Q: The target is a PilZ domain-containing protein from Sphingomonas.

Target sequence: MPDQAMAIQETRSEPRDEVMHRTRATDGEGNGVKLVLVNVSPSGLMARCDRDPVAGDLLRVVLPIIGEVVAQVRWSLGGRIGCSFDSTIPLKAYYGMLTAMLRNS

Starting binder: QRRPRLFSVEARLDRMLSHAEEAERLARGNRRFRRELRRQRRRLLRLRRAGRTDEALEVGFRILDLIDRNDPGFAALVRAAAQ

Computed backbone of the complex, before any changes:
Amino acid sequence: MPDQAMAIQETRSEPRDEVMHRTRATDGEGNGVKLVLVNVSPSGLMARCDRDPVAGDLLRVVLPIIGEVVAQVRWSLGGRIGCSFDSTIPLKAYYGMLTAMLRNS
Amino acid sequence: QRRPRLFSVEARLDRMLSHAEEAERLARGNRRFRRELRRQRRRLLRLRRAGRTDEALEVGFRILDLIDRNDPGFAALVRAAAQ
């Protein structure tokens, strides 16, 4: 049973868009963090992460079109993290971001 | 060439139209804004029917821009309602 997937869905009512997008973030100490975004929404993301942040940590994540956004780690489990953005991404920018992330298919 | 629904231009246009319809409904007290949304939505539909998909997508992004500019809290409400 994929308990990890169920836990993620229990904390969200907002639909998520599946992606496969490599990017970078910077933690609160200035250290680089490698991310592979696996889903996004206007208010958050889920990613594979090469570090083990804890809930409450802040990351400055680079997103296409939008640039750098502040995301707070909500959970970290099994090499994956779930984050909420500091502020909701406006719709125009969000769809532009999605288009950039999904273009190379 | 088939992709998940969100990848396709048609799926994106559908979601943009859904945002426009909900924004129009929620903006009862803003006649100018509603009229402009209605105009752009009709334009998008005409272009789509004519097979002018890139132009329709441009109009779709203009619609999203209009929603965002009207009220940031409004845009969030529109996203939730379109669920």

A: All structures and effects on binding described here are computed predictions, not laboratory measurements.

Q: What happens when the binder carries R15Y and D68I together?

A: This mutant ranks far worse and cannot be placed reliably on the target. In the parent sequence, Arg15 of helix 1 forms a salt bridge with target Asp17 and a hydrogen bond with target Tyr95. Asp68, in helix 3, hydrogen-bonds to the backbone of target Leu91 and Lys92. Tyrosine lacks the charge and isoleucine's side chain cannot accept hydrogen bonds, so either could be responsible.

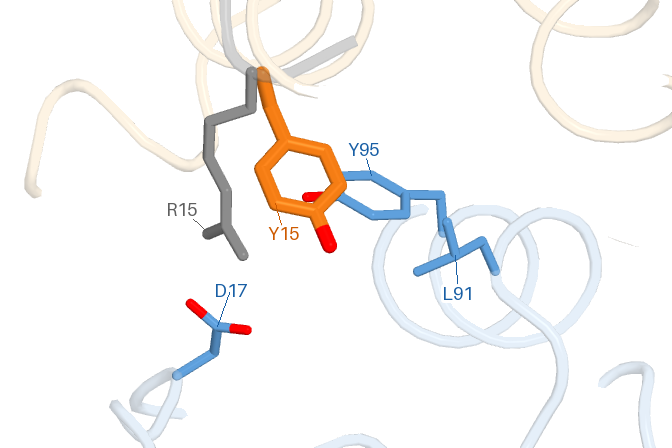
R15Y overlaid on the parent pose, with the old side chain gray, the new one orange, and target Asp17, Leu91 and Tyr95 blue. Here and below, any dashes link polar atoms that lie close in one sampled model; a bond that most other predictions lack is treated as absent in the text.

Q: What about F61G, in the binder's helix 3?

A: It is expected to hurt. Phe61 rests against Tyr95 and Gly96 in a target helix, where glycine's lack of a side chain leaves room for a ring. Removing that ring probably costs buried surface, and the binding mode becomes uncertain.

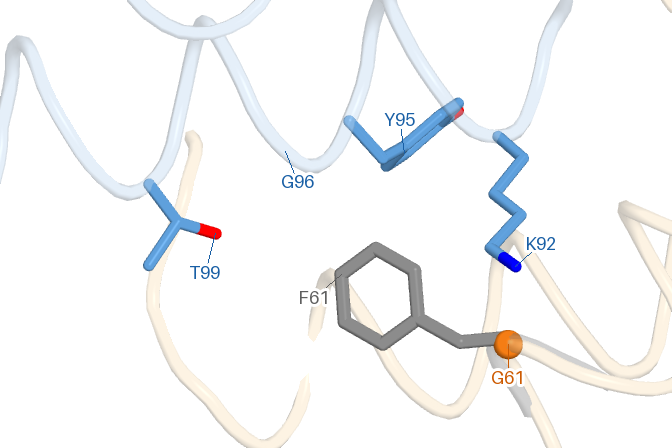
F61G overlaid on the parent pose, near target Tyr95 and Gly96.

Q: And L6Y combined with D65L?

A: Predicted affinity falls sharply, with no dependable pose. Leu6, in the binder's opening loop, lies against target Leu98, while Asp65 in helix 3 touches target Lys92. A bulkier ring at the first site or the lost charge at the second might explain it.

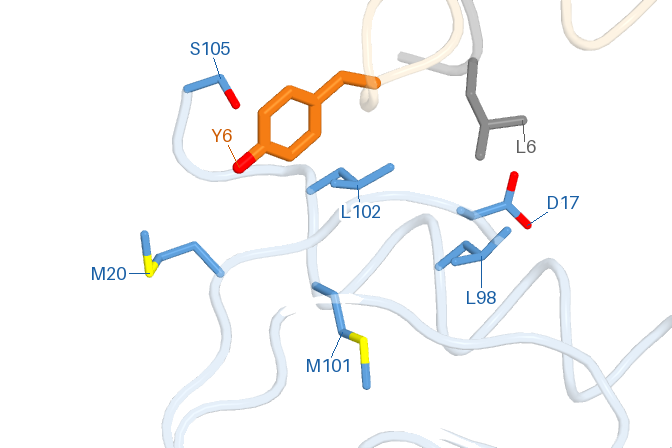
L6Y overlaid on the parent pose, near target Leu98, Met101 and Leu102.

Q: How does D65K fare?

A: It ranks much worse, and the model finds no convincing placement. The substitution puts a positive charge where an acid sat beside target Lys92, so repulsion is plausible.

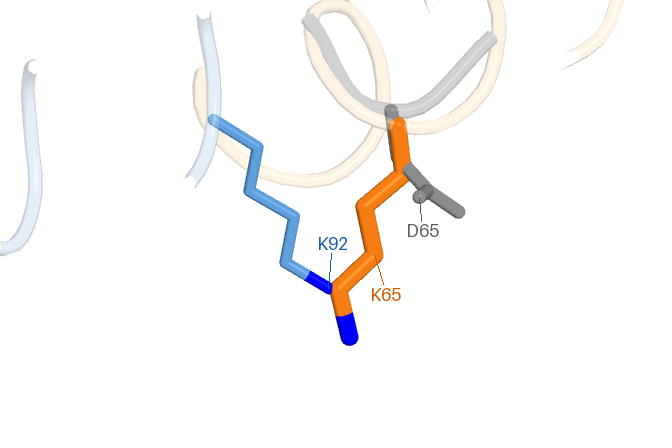
D65K overlaid on the parent pose, beside target Lys92.

Q: And D65Y, at the same position?

A: This is predicted to be strongly deleterious, again without a reliable pose. Tyrosine is neutral, so repulsion cannot be the whole explanation. A small, negative side chain seems to suit target Lys92, even though the parent shows no salt bridge there.

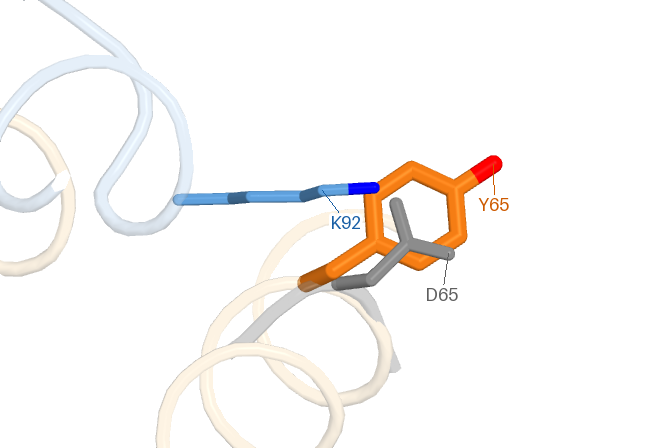
D65Y overlaid on the parent pose, beside target Lys92.

Q: What does pairing H19Y with D65K do?

A: The pair ranks far worse and leaves the complex ill-defined. Binder His19, in helix 1, touches target Leu91 and Tyr95 and hydrogen-bonds to the latter. Tyrosine would change that geometry, but D65K alone already ranks far worse, so this says little about H19Y.

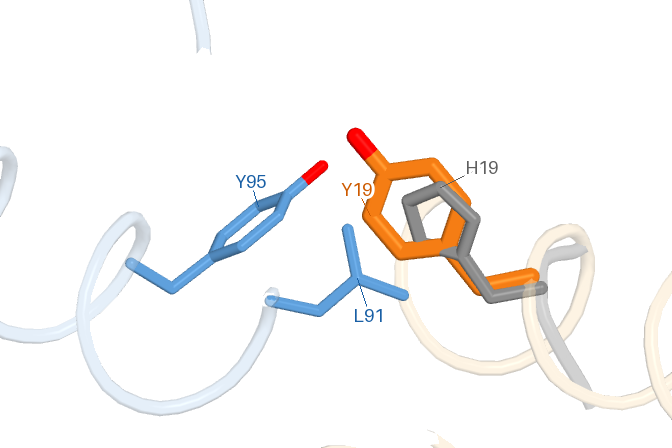
H19Y overlaid on the parent pose, near target Leu91 and Tyr95.

Q: What is the effect of F61Q?

A: Predicted affinity drops steeply, and the pose is uncertain. Glutamine offers a flexible, polar side chain where the binder's ring covered target Tyr95 and Gly96. Together with F61G, this suggests the site favors a broad nonpolar surface.

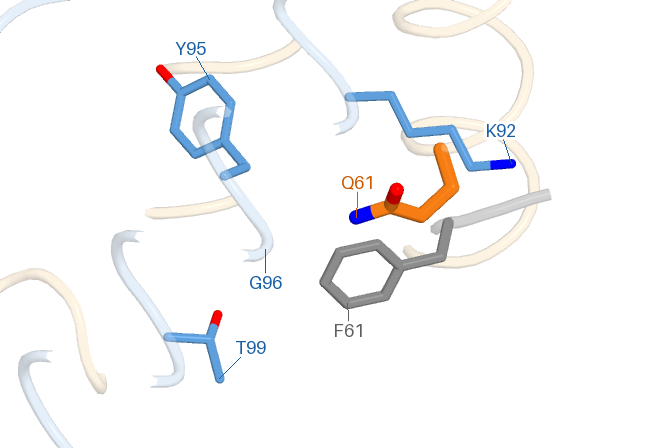
F61Q near target Tyr95 and Gly96.

Q: How about F7L with L64G?

A: This mutant ranks better and becomes the parent sequence. In the binder's opening loop, Phe7 lay against target Leu102, whereas Leu7 meets target Leu98. In helix 3, Leu64 pressed against target Leu91, Lys92 and Tyr95, which Gly64 only grazes.

The binder also shifts. Its Ile67 now reaches target Leu91, and its Arg15 leaves target Tyr95, lies closer along target Asp17 and hydrogen-bonds to the backbone of target Arg16. Removing bulk may allow this new seating, but neither substitution can be credited alone.

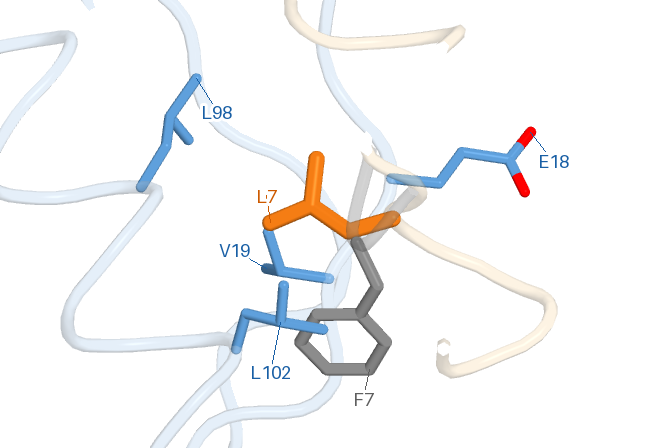
F7L with the old binder overlaid on the new pose, near target Val19, Leu98 and Leu102.

Q: With that parent, what does R15Q do?

A: It is expected to hurt badly, and no trustworthy pose emerges. Binder Arg15 runs along a target loop, touching Pro15, bonding to the Arg16 backbone and pairing with Asp17. Glutamine can donate hydrogen bonds, but probably lacks the reach and charge this loop favors.

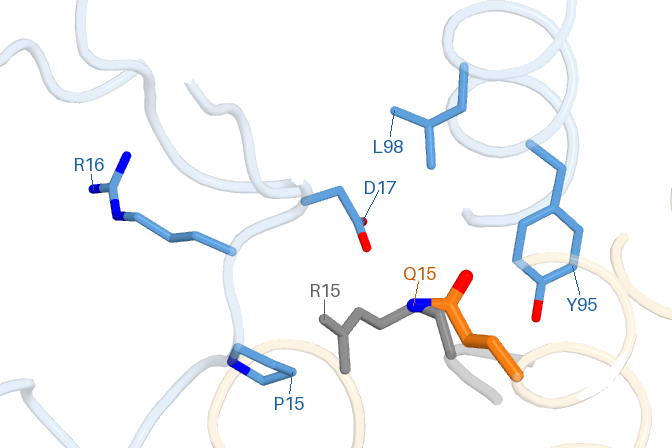
R15Q near target Pro15, Arg16 and Asp17.

Q: And I67Y, in the binder's helix 3?

A: The mutant ranks far worse, with its placement in doubt. Ile67 makes a compact hydrophobic contact with target Leu91, and a longer ring with a polar tip may not fit there.

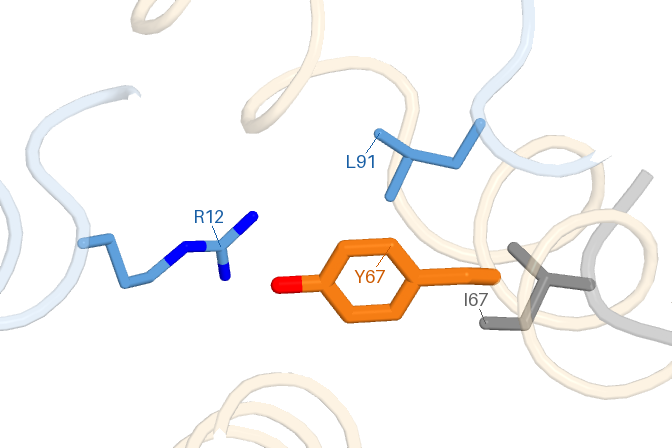
I67Y near target Arg12 and Leu91.

Q: What comes of L7F together with R15H?

A: Predicted affinity falls a long way, and the model cannot settle on a pose. Binder Leu7, which touches target Leu98, reverts to phenylalanine. Histidine is shorter than arginine and mostly neutral, making it a poor partner for target Asp17. That fits the R15Q result, although the reversion may contribute too.

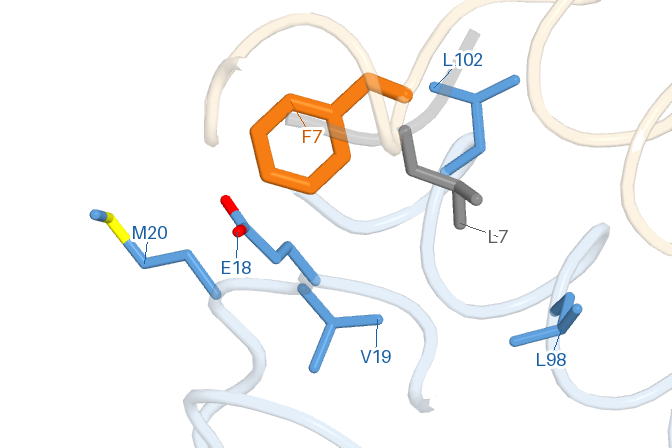
L7F overlaid on the parent pose, near target Val19, Leu98 and Leu102.

Q: What about G60S?

A: It is predicted to be highly deleterious, with no reliable binding mode. Gly60, in the binder's helix 3, only brushes target Tyr95, so the contacts do not explain the loss.

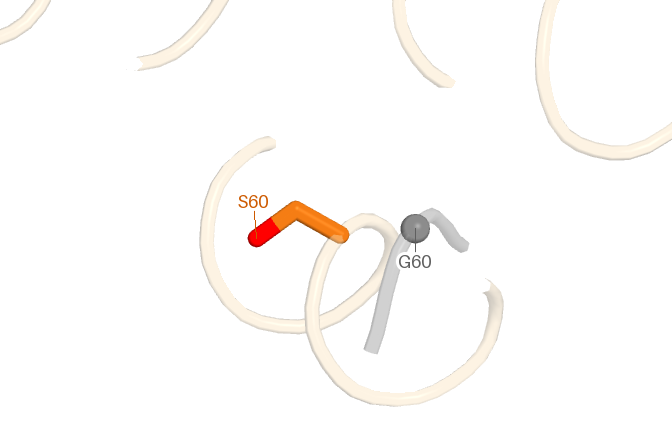
G60S, with no target residue close enough to be drawn.

Q: How does R15Y do by itself?

A: It ranks far worse. Tyr15 keeps none of the arginine's loop contacts and finds no stable partner. The binder moves, separating its Leu7 from target Leu98, its Arg12 from target Thr99 and its His19 from target Leu91. Arg15 therefore seems to help hold the wider interface in register.

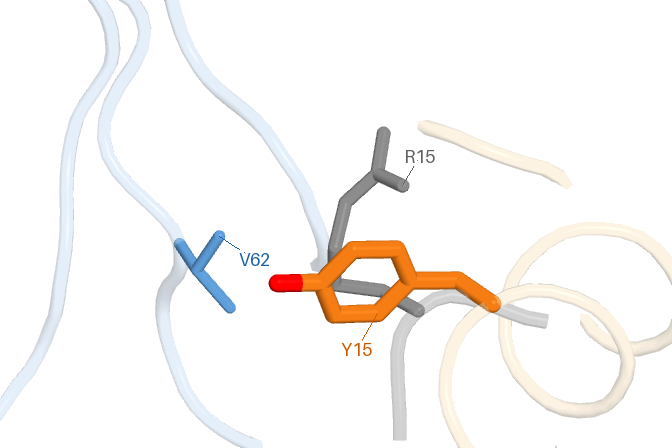
R15Y with the old binder overlaid on the new pose, near target Val62.

Q: What does G64S do?

A: A large fall in affinity is predicted, and the pose becomes unreliable. Binder Gly64 sits just off target Leu91, Lys92 and Tyr95. The starting design accommodated leucine here, so size alone is not the explanation. The shifted pose may leave less room, or a hydroxyl may suit this largely nonpolar spot poorly.

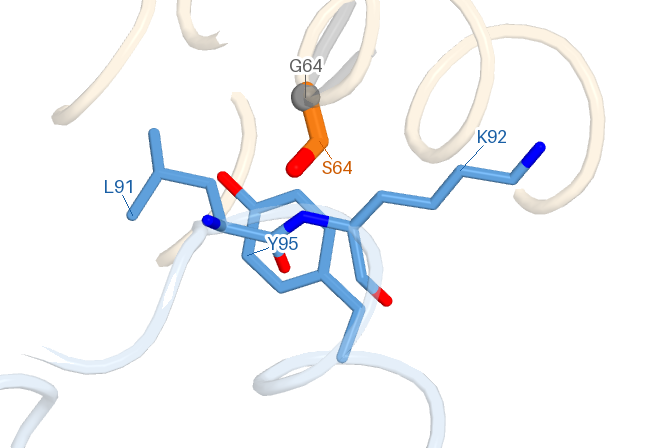
G64S overlaid on the parent pose, near target Leu91, Lys92 and Tyr95.

Q: And G64Y plus A76Q?

A: Together they are expected to hurt severely, leaving no credible placement. Tyrosine could crowd the target helix that binder Gly64 skims. Ala76, in the binder's helix 4, makes only slight contact with target Thr88, and its replacement cannot be judged separately.

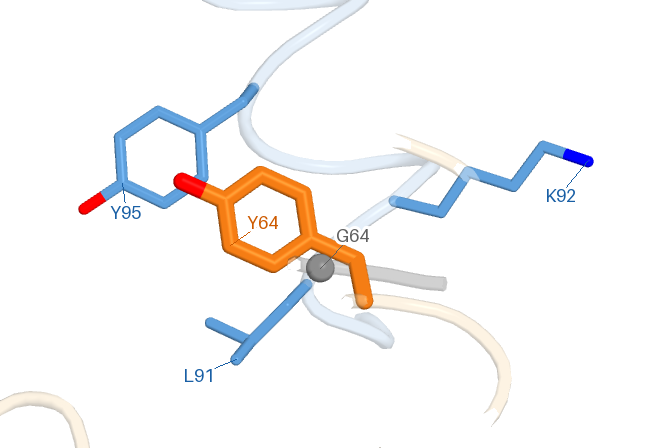
G64Y near target Leu91, Lys92 and Tyr95.

Q: What happens with R12I, in the binder's helix 1?

A: Predicted affinity rises greatly, and this mutant becomes the parent sequence. Arg12 hydrogen-bonded to target Thr99, whereas Ile12 nestles against both Leu98 and Thr99. A branched hydrocarbon probably suits this mostly nonpolar helix face better than a charged group.

Elsewhere, binder Leu7 gains contact with target Val19, binder Val9 meets target Leu102, and binder Arg79 forms a salt bridge with target Glu14. Binder Phe74 and Ala75 lose touch with target Leu91 and Pro42, respectively. Binder Arg15 lies less snugly against target Asp17 but keeps the salt bridge.

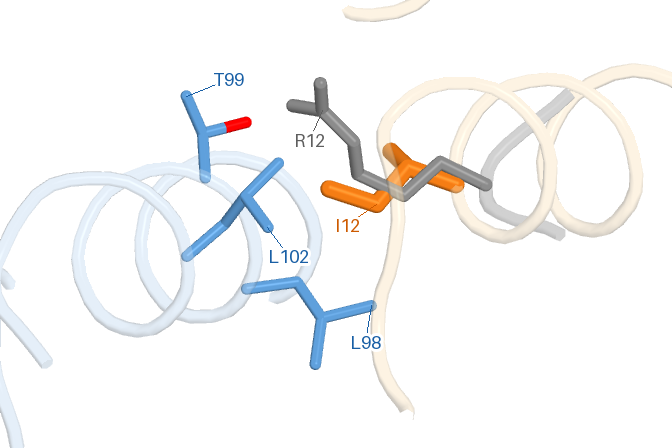
R12I near target Leu98, Thr99 and Leu102.

Q: Which design is best overall?

A: The one carrying F7L, R12I and L64G, which ranks far better than the start and has a confidently predicted interface.

Final binder: QRRPRLLSVEAILDRMLSHAEEAERLARGNRRFRRELRRQRRRLLRLRRAGRTDEALEVGFRIGDLIDRNDPGFAALVRAAAQ

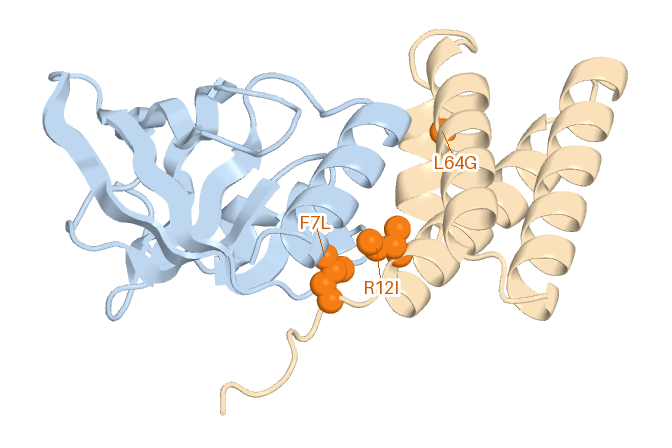
The final complex, with the target pale blue, the binder pale orange and side chains that differ from the start as orange spheres.

Q: What does this target want from a binder?

A: The predictions favor nonpolar cover along the target helix from Leu91 to Leu102. Binder Leu7, Val9 and Ile12 supply aliphatic side chains around target Leu98, Thr99 and Leu102. Binder Phe61 lays a ring over target Tyr95 and Gly96, with binder Met16 and His19 also meeting Tyr95, and binder Ile67 fits against target Leu91.

Around that surface, the predictions favor matched polar groups. Binder Arg15 pairs with target Asp17 and the neighboring backbone, and binder Asp65 sits beside target Lys92. Binder Asp68 bonds to the backbone of target Leu91 and Lys92, while binder Arg79 and Asp54 pair with target Glu14 and Arg103, though these positions have no single-substitution evidence.

The changes to avoid are replacing binder Arg15 or Asp65, removing the ring at position 61, and putting tyrosine at 67. In the final pose, the predictions favor keeping glycine at binder positions 60 and 64, where even serine is expected to hurt badly.